# A Nanobody on the Edge of a DUF4253 Domain

The surface to be covered is a mixed one. At its centre runs a strand rich in aromatic and greasy side chains, with a second strand beside it that carries an acidic residue. Helices flank the strands and add tryptophan, alanine, leucine and valine, along with some negative charge. A binder here has to satisfy greasy patches and polar edges at once.

The target is a DUF4253 domain-containing protein, and the binder is a nanobody, a single antibody domain that makes contact mainly through its loops, the CDRs. Every gain, loss or null result described here, like every structure, is a computer's estimate and not a laboratory measurement.

Target sequence: MEWTAAIADLDAAGFPMLCALTPYGDAVFNQRQMPLLLAELDRLPAACGGEWVAQARELCQVVERGSHLYLWFLGD

Starting binder sequence: QVQLVETGGGLVQAGGSLRLSCAASGSTFSSYPMGWFRQAPGKEREFVATISRSRGSAYYADSVKGRFTISRDNGKNMVYLQMHSLKPEDTAIYYCAAAKDFLSDHPAGYDYWGQGTQVTVSS

Residues are counted straight along each chain, so binder numbers may differ from standard antibody schemes. On the target, the central strand includes Tyr70, Leu71, Trp72, Phe73 and Leu74, and its neighbour holds Asp26 and Val28. The helices contribute Trp3, Glu51, Trp52, Ala56, Leu59 and Val62.

The starting binder is the first working design. The model does not place it convincingly on the target, so no contacts can be cited for it.

## Along CDR2

**Trial 1.** On the matter of I51L with Y59W, predicted binding suffers. Both positions are in the binder's CDR2. Leucine for isoleucine is a subtle change of shape, while tryptophan for tyrosine adds bulk and removes a hydroxyl. Neither version has a reliable placement, so the contacts cannot say which mutation matters. The working design stays as it was.

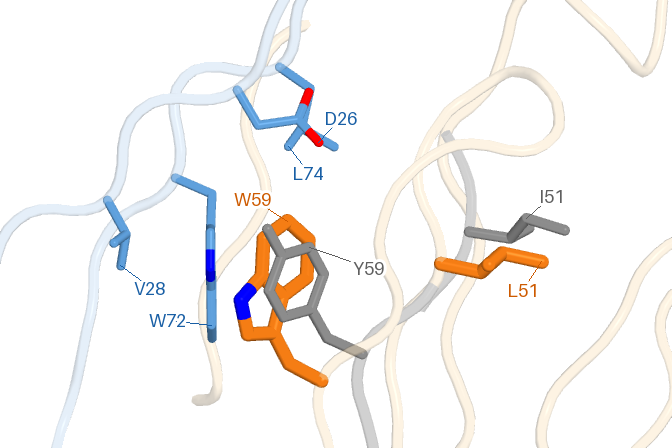
Close-up of Y59W and I51L, with the old side chains gray, the new ones orange, and target residues Asp26, Val28, Trp72 and Leu74 blue. Each close-up shows one of several predicted models, with close polar atoms joined by dashes; some don't hold up in repeat predictions, and the text doesn't count them.

**Trial 2.** Here's what R53Y with S57R does to this binder: it lowers the predicted affinity. The pair takes a positive charge away from position 53 and puts one at position 57, both in CDR2. Without a trustworthy pose, the effect of moving that charge cannot be traced to any target residue. Neither mutation is kept.

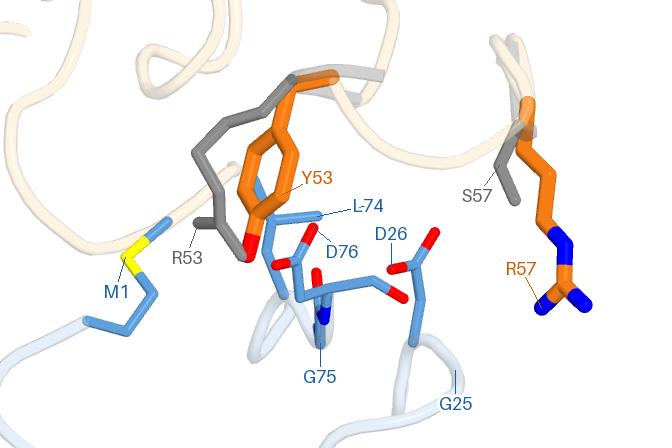
Close-up of R53Y and S57R, with target residues Met1, Gly25, Asp26, Leu74, Gly75 and Asp76.

## Where CDR2 Meets CDR3

**Trial 3.** Variant Y59I with G109I, predicted target affinity against the working design: lower. At binder position 59, isoleucine offers neither tyrosine's ring nor its hydroxyl. At position 109, in CDR3, it replaces glycine, the smallest and most flexible residue. Either change could be costly, but they are tried together and the blame cannot be divided. Both are dropped.

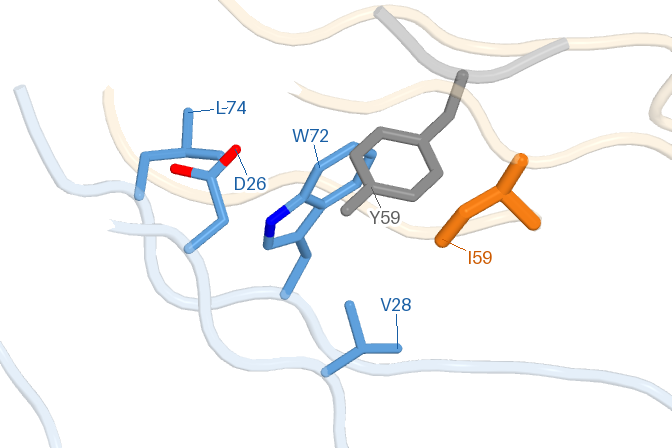
Close-up of Y59I, with target residues Asp26, Val28, Trp72 and Leu74.

**Trial 4.** For the S52T and L103I variant, predicted affinity relative to the working design falls. These are conservative swaps: threonine adds a methyl group to serine in CDR2, and isoleucine rearranges the same atoms as leucine in CDR3. Even so, the pair is predicted to hurt, and the unplaced models give no reason. The working design is unchanged.

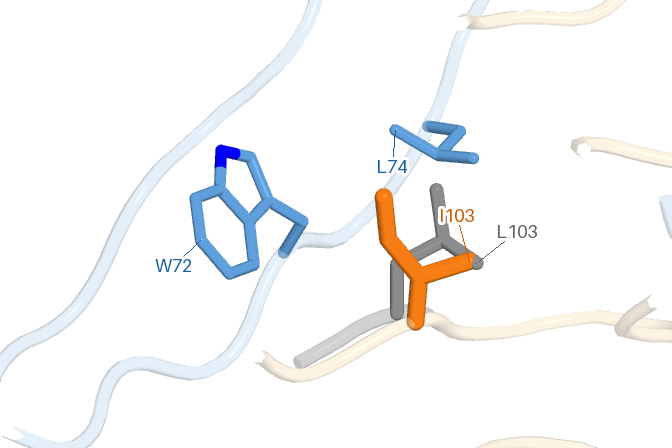
Close-up of L103I, with target residues Trp72 and Leu74.

## The CDR3 Loop

**Trial 5.** On the matter of F102E, predicted binding suffers. A large aromatic side chain in the binder's CDR3 becomes a negatively charged one. That is a drastic change of character, but with neither version confidently docked, what it does at the interface remains unknown. Phe102 stays.

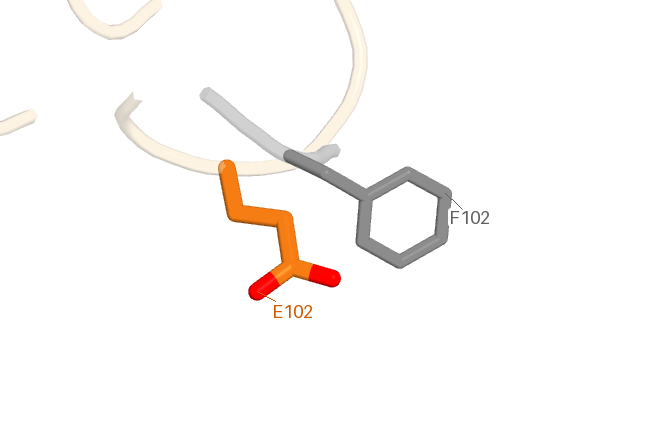
Close-up of F102E, with the old binder laid onto the new pose and no target residue near enough to be drawn.

**Trial 6.** Here's what S104F does to this binder: it lowers the predicted affinity. Serine is small and polar; phenylalanine is large and greasy. The extra bulk may be hard to fit in this part of CDR3, though that is only an inference, since no contacts are available to test it. Ser104 stays.

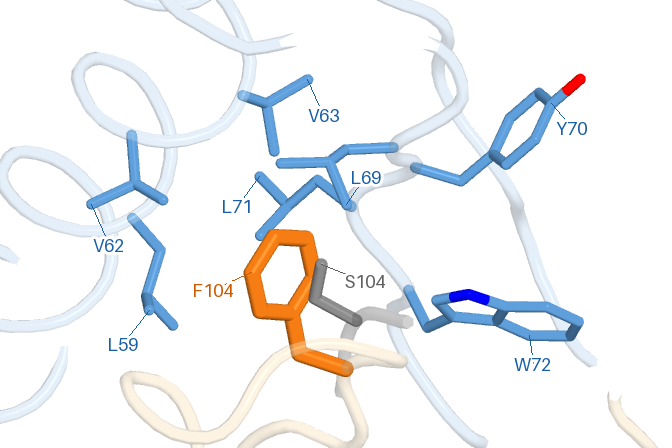
Close-up of S104F, with target residues Leu59, Val62, Val63, Leu69, Tyr70, Leu71 and Trp72.

**Trial 7.** Variant Y59R with S104Y, predicted target affinity against the working design: lower. Arginine replaces an aromatic ring with a flexible positive charge in CDR2, and tyrosine puts a large ring where CDR3 had a small serine. The two cannot be separated, and again the pose is too uncertain to interpret. Both are set aside.

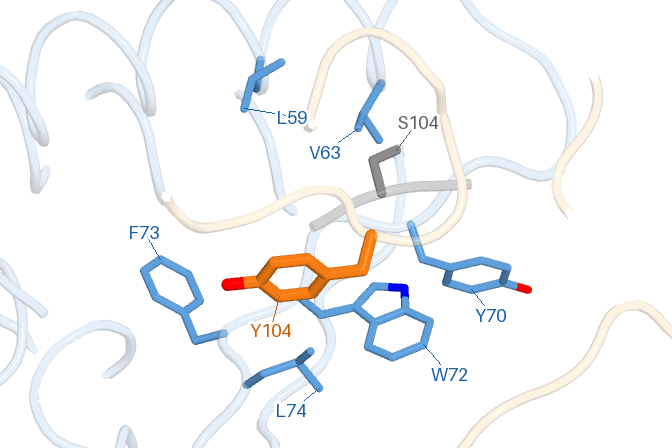
Close-up of S104Y, with target residues Leu59, Val63, Tyr70, Trp72, Phe73 and Leu74.

**Trial 8.** For the A108G variant, predicted affinity relative to the working design falls. The mutation removes a single methyl group from CDR3. Glycine also makes a backbone more flexible, which may leave the loop less well ordered; the models cannot confirm it. Ala108 stays.

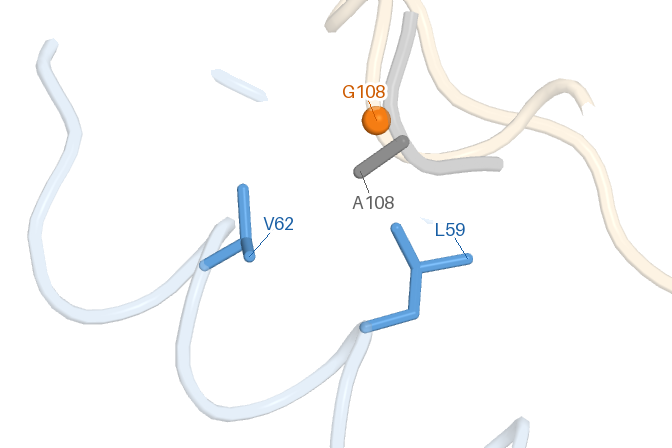
Close-up of A108G, with target residues Leu59 and Val62.

**Trial 9.** On the matter of L103H with D105N, predicted binding improves, and the model now places the binder on the target with contacts that can be read. His103 pairs backbone to backbone with the target's Trp72 and rests against Trp72 and Leu74. The side chain of Asn105 hydrogen-bonds to the backbone of His68 and Tyr70 and touches Leu69 and Trp72. Losing the negative charge at 105 may help, but the trial does not isolate either mutation. Both are carried forward.

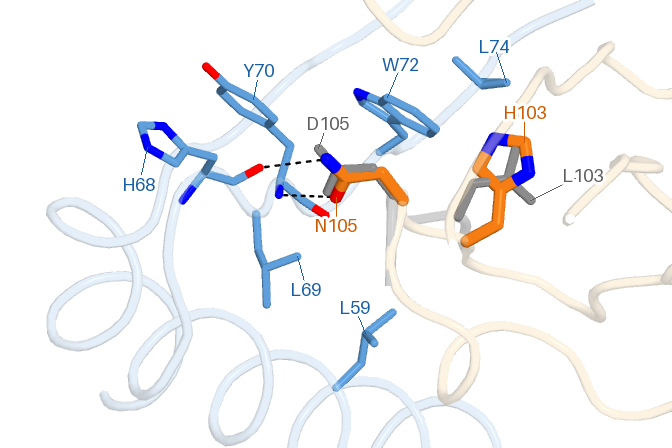
Close-up of L103H and D105N, with target residues Leu59, His68, Leu69, Tyr70, Trp72 and Leu74.

## Asp26 and the Strand Beside It

**Trial 10.** Here's what Y59F with D101S does to this binder: it keeps the predicted affinity about the same. In the working design, Tyr59 hydrogen-bonds to the target's Asp26 and lies against Trp72 and Leu74, while Asp101 in CDR3 touches Trp3. Phe59 keeps only Trp72, and Ser101 makes slight contact with Leu74. Ser57 also loses its bond to Asp26, while Pro33 of the binder gains contact with Leu74. That new contact may offset some of the losses, but the pair hides what each mutation does alone. Neither is adopted.

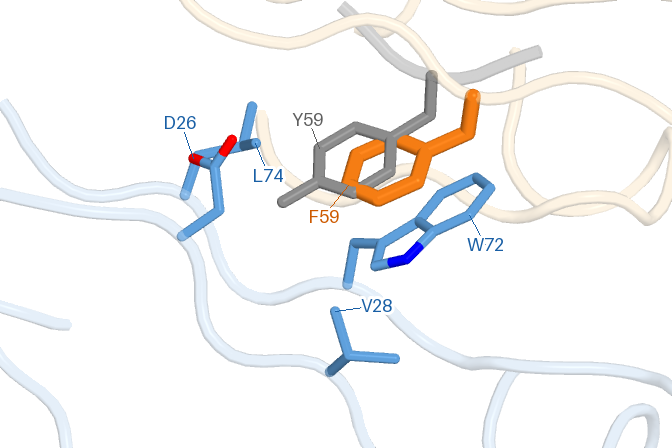
Close-up of Y59F, with target residues Asp26, Val28, Trp72 and Leu74.

## CDR3 Between Helix and Strand

**Trial 11.** Variant F102E, now tested beside His103 and Asn105, predicted target affinity against the working design: far higher. Phe102 sits against the target's Trp3, Trp52, Ala56 and Phe73. Glu102 gives up Trp3, keeps the other three, adds Leu71, and its side chain hydrogen-bonds to the backbone of Ala56. Elsewhere, Arg53 gains a bond to the backbone of Leu74 and Asp101 gains one to Trp3, while Ser104 and Ala108 lose contacts with Leu59 and Val62. A likely reason for the gain is that glutamate can form hydrogen bonds that phenylalanine's side chain cannot. The same mutation was predicted to hurt in the starting binder, so its value depends on the surrounding sequence. Glu102 is carried forward.

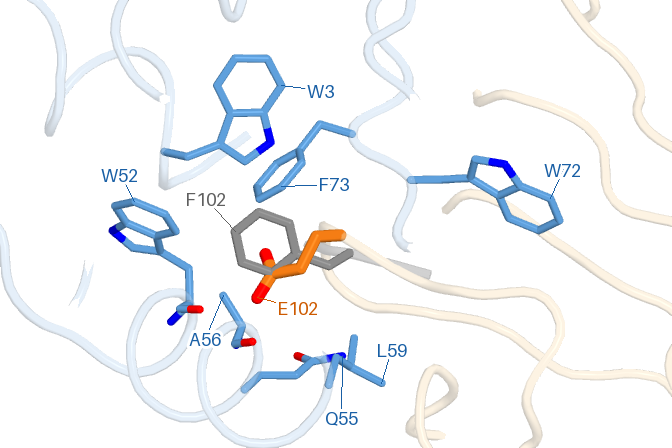
Close-up of F102E, with target residues Trp3, Trp52, Gln55, Ala56, Leu59, Trp72 and Phe73.

**Trial 12.** For the H103W variant, predicted affinity relative to the working design falls sharply. Trp103 keeps the backbone pairing with Trp72 and the contacts with Trp72 and Leu74, and even adds Asp26 and Phe73. The cost appears around it: Phe47 leaves Trp72, Arg53 loses its bond to the backbone of Leu74, and Tyr59 loses Asp26. The larger side chain probably crowds its neighbours. His103 stays.

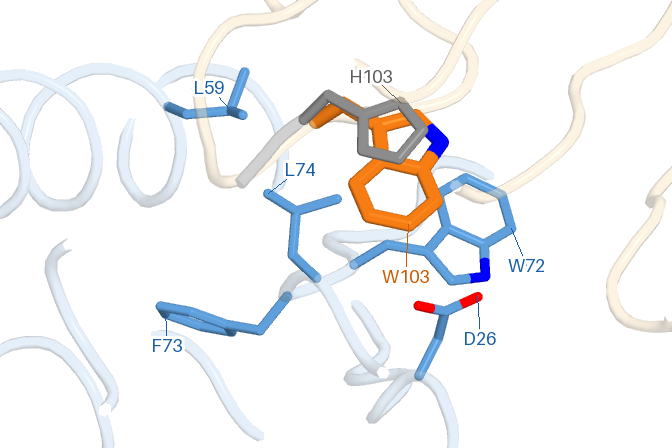
Close-up of H103W, with target residues Asp26, Leu59, Trp72, Phe73 and Leu74.

## The Base of CDR2

**Trial 13.** On the matter of Y59F, this time alone, predicted binding suffers. Tyr59 bonds to the target's Asp26 and touches Val28, Trp72 and Leu74. Phe59 keeps only Trp72 and Leu74, and Ser54 loses its contact with Asp76. The two side chains differ by one hydroxyl, so the lost hydrogen bond is the likeliest cause. Tyr59 stays.

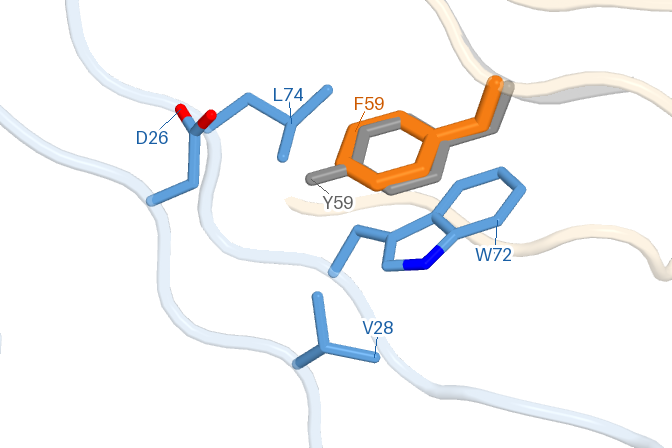
Close-up of Y59F, with target residues Asp26, Val28, Trp72 and Leu74.

**Trial 14.** Here's what T50I does to this binder: it greatly lowers the predicted affinity. Thr50 touches the target's Trp72; Ile50 touches both Trp72 and Leu74. His103 and Ser104 also gain contacts, yet Ser52 leaves Leu74, Lys100 loses its salt bridge with Glu51, and Asp101 loses its bond to Trp3. The added greasy contact probably does not repay those polar losses. Thr50 stays.

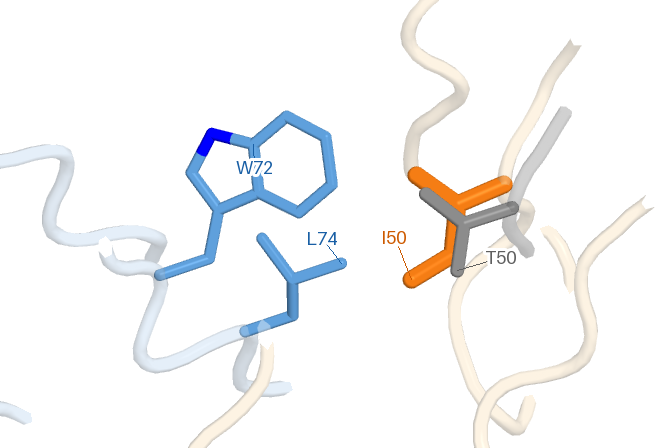
Close-up of T50I, with target residues Trp72 and Leu74.

## Small Side Chains in Both Loops

**Trial 15.** Variant T50N with S104Y, predicted target affinity against the working design: far lower. Thr50 touches Trp72, and the side chain of Ser104 hydrogen-bonds to the backbone of the target's Tyr70. With both mutations, the model can no longer place the binder reliably. Tyrosine's bulk at 104 may be part of the problem, but the pair leaves this open. Neither is kept.

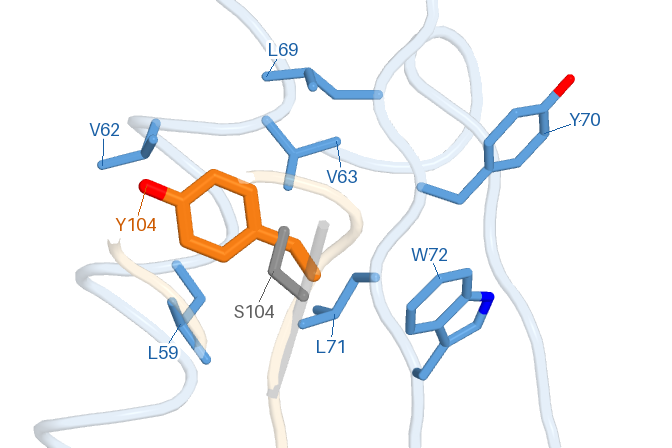
Close-up of S104Y, with target residues Leu59, Val62, Val63, Leu69, Tyr70, Leu71 and Trp72.

**Trial 16.** For the S52Y and H106V variant, predicted affinity relative to the working design falls sharply. Ser52 touches the target's Leu74, and His106 rests against Val62 and Leu69. The changed binder has no dependable placement. Tyrosine is much larger than serine and may not fit at 52, but the loss of His106 could matter as much. Both are rejected.

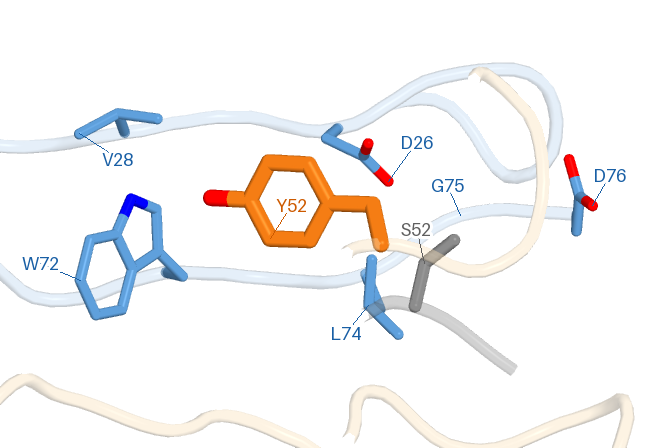
Close-up of S52Y, with target residues Asp26, Val28, Trp72, Leu74, Gly75 and Asp76.

## The Whole Interface

The best design by prediction is the one from trial 11, which carries F102E, L103H and D105N. Its modelled interface earns moderate confidence, and whether it truly binds is unknown.

Final binder sequence: QVQLVETGGGLVQAGGSLRLSCAASGSTFSSYPMGWFRQAPGKEREFVATISRSRGSAYYADSVKGRFTISRDNGKNMVYLQMHSLKPEDTAIYYCAAAKDEHSNHPAGYDYWGQGTQVTVSS

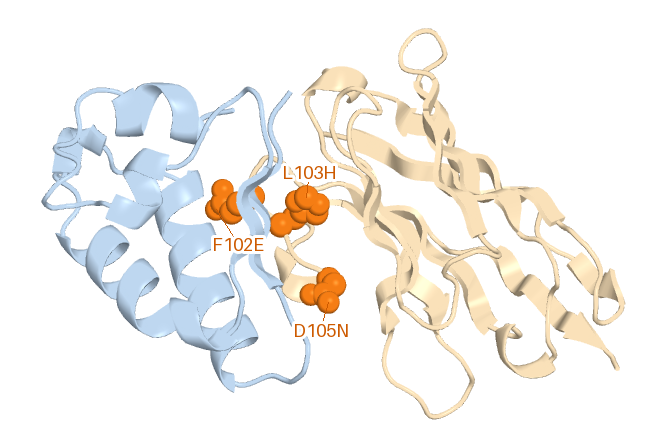
The whole final complex, with the target pale blue, the binder pale orange, and the side chains that differ from the start as orange spheres.

For this target, the predictions favor a CDR3 that mixes polar groups with modest bulk. Position 102 favors glutamate, which reaches the backbone of Ala56 while touching Trp52 and Phe73, but only with His103 and Asn105 already present. Position 103 favors histidine over tryptophan, beside Trp72 and Leu74. Asn105 suits the exposed backbone at His68 and Tyr70, though its benefit was never separated from that of His103. Ser104 is best left small: every aromatic replacement was predicted to hurt, although only phenylalanine was tried alone.

In CDR2, position 59 favors a ring with a hydroxyl, to meet Asp26 and lie along Trp72. Phenylalanine alone was predicted to be worse, and it held level only when paired with D101S in an earlier design. Thr50 is favored over isoleucine, and Ser52 probably should stay small, though its replacements were tested only in pairs. Lys100 opposite Glu51 is worth protecting, as its salt bridge vanished in one of the poorly predicted variants.

What to avoid is added bulk or grease that disturbs these polar links. H103W and T50I both gained contacts with the strand and were still predicted to bind much more weakly.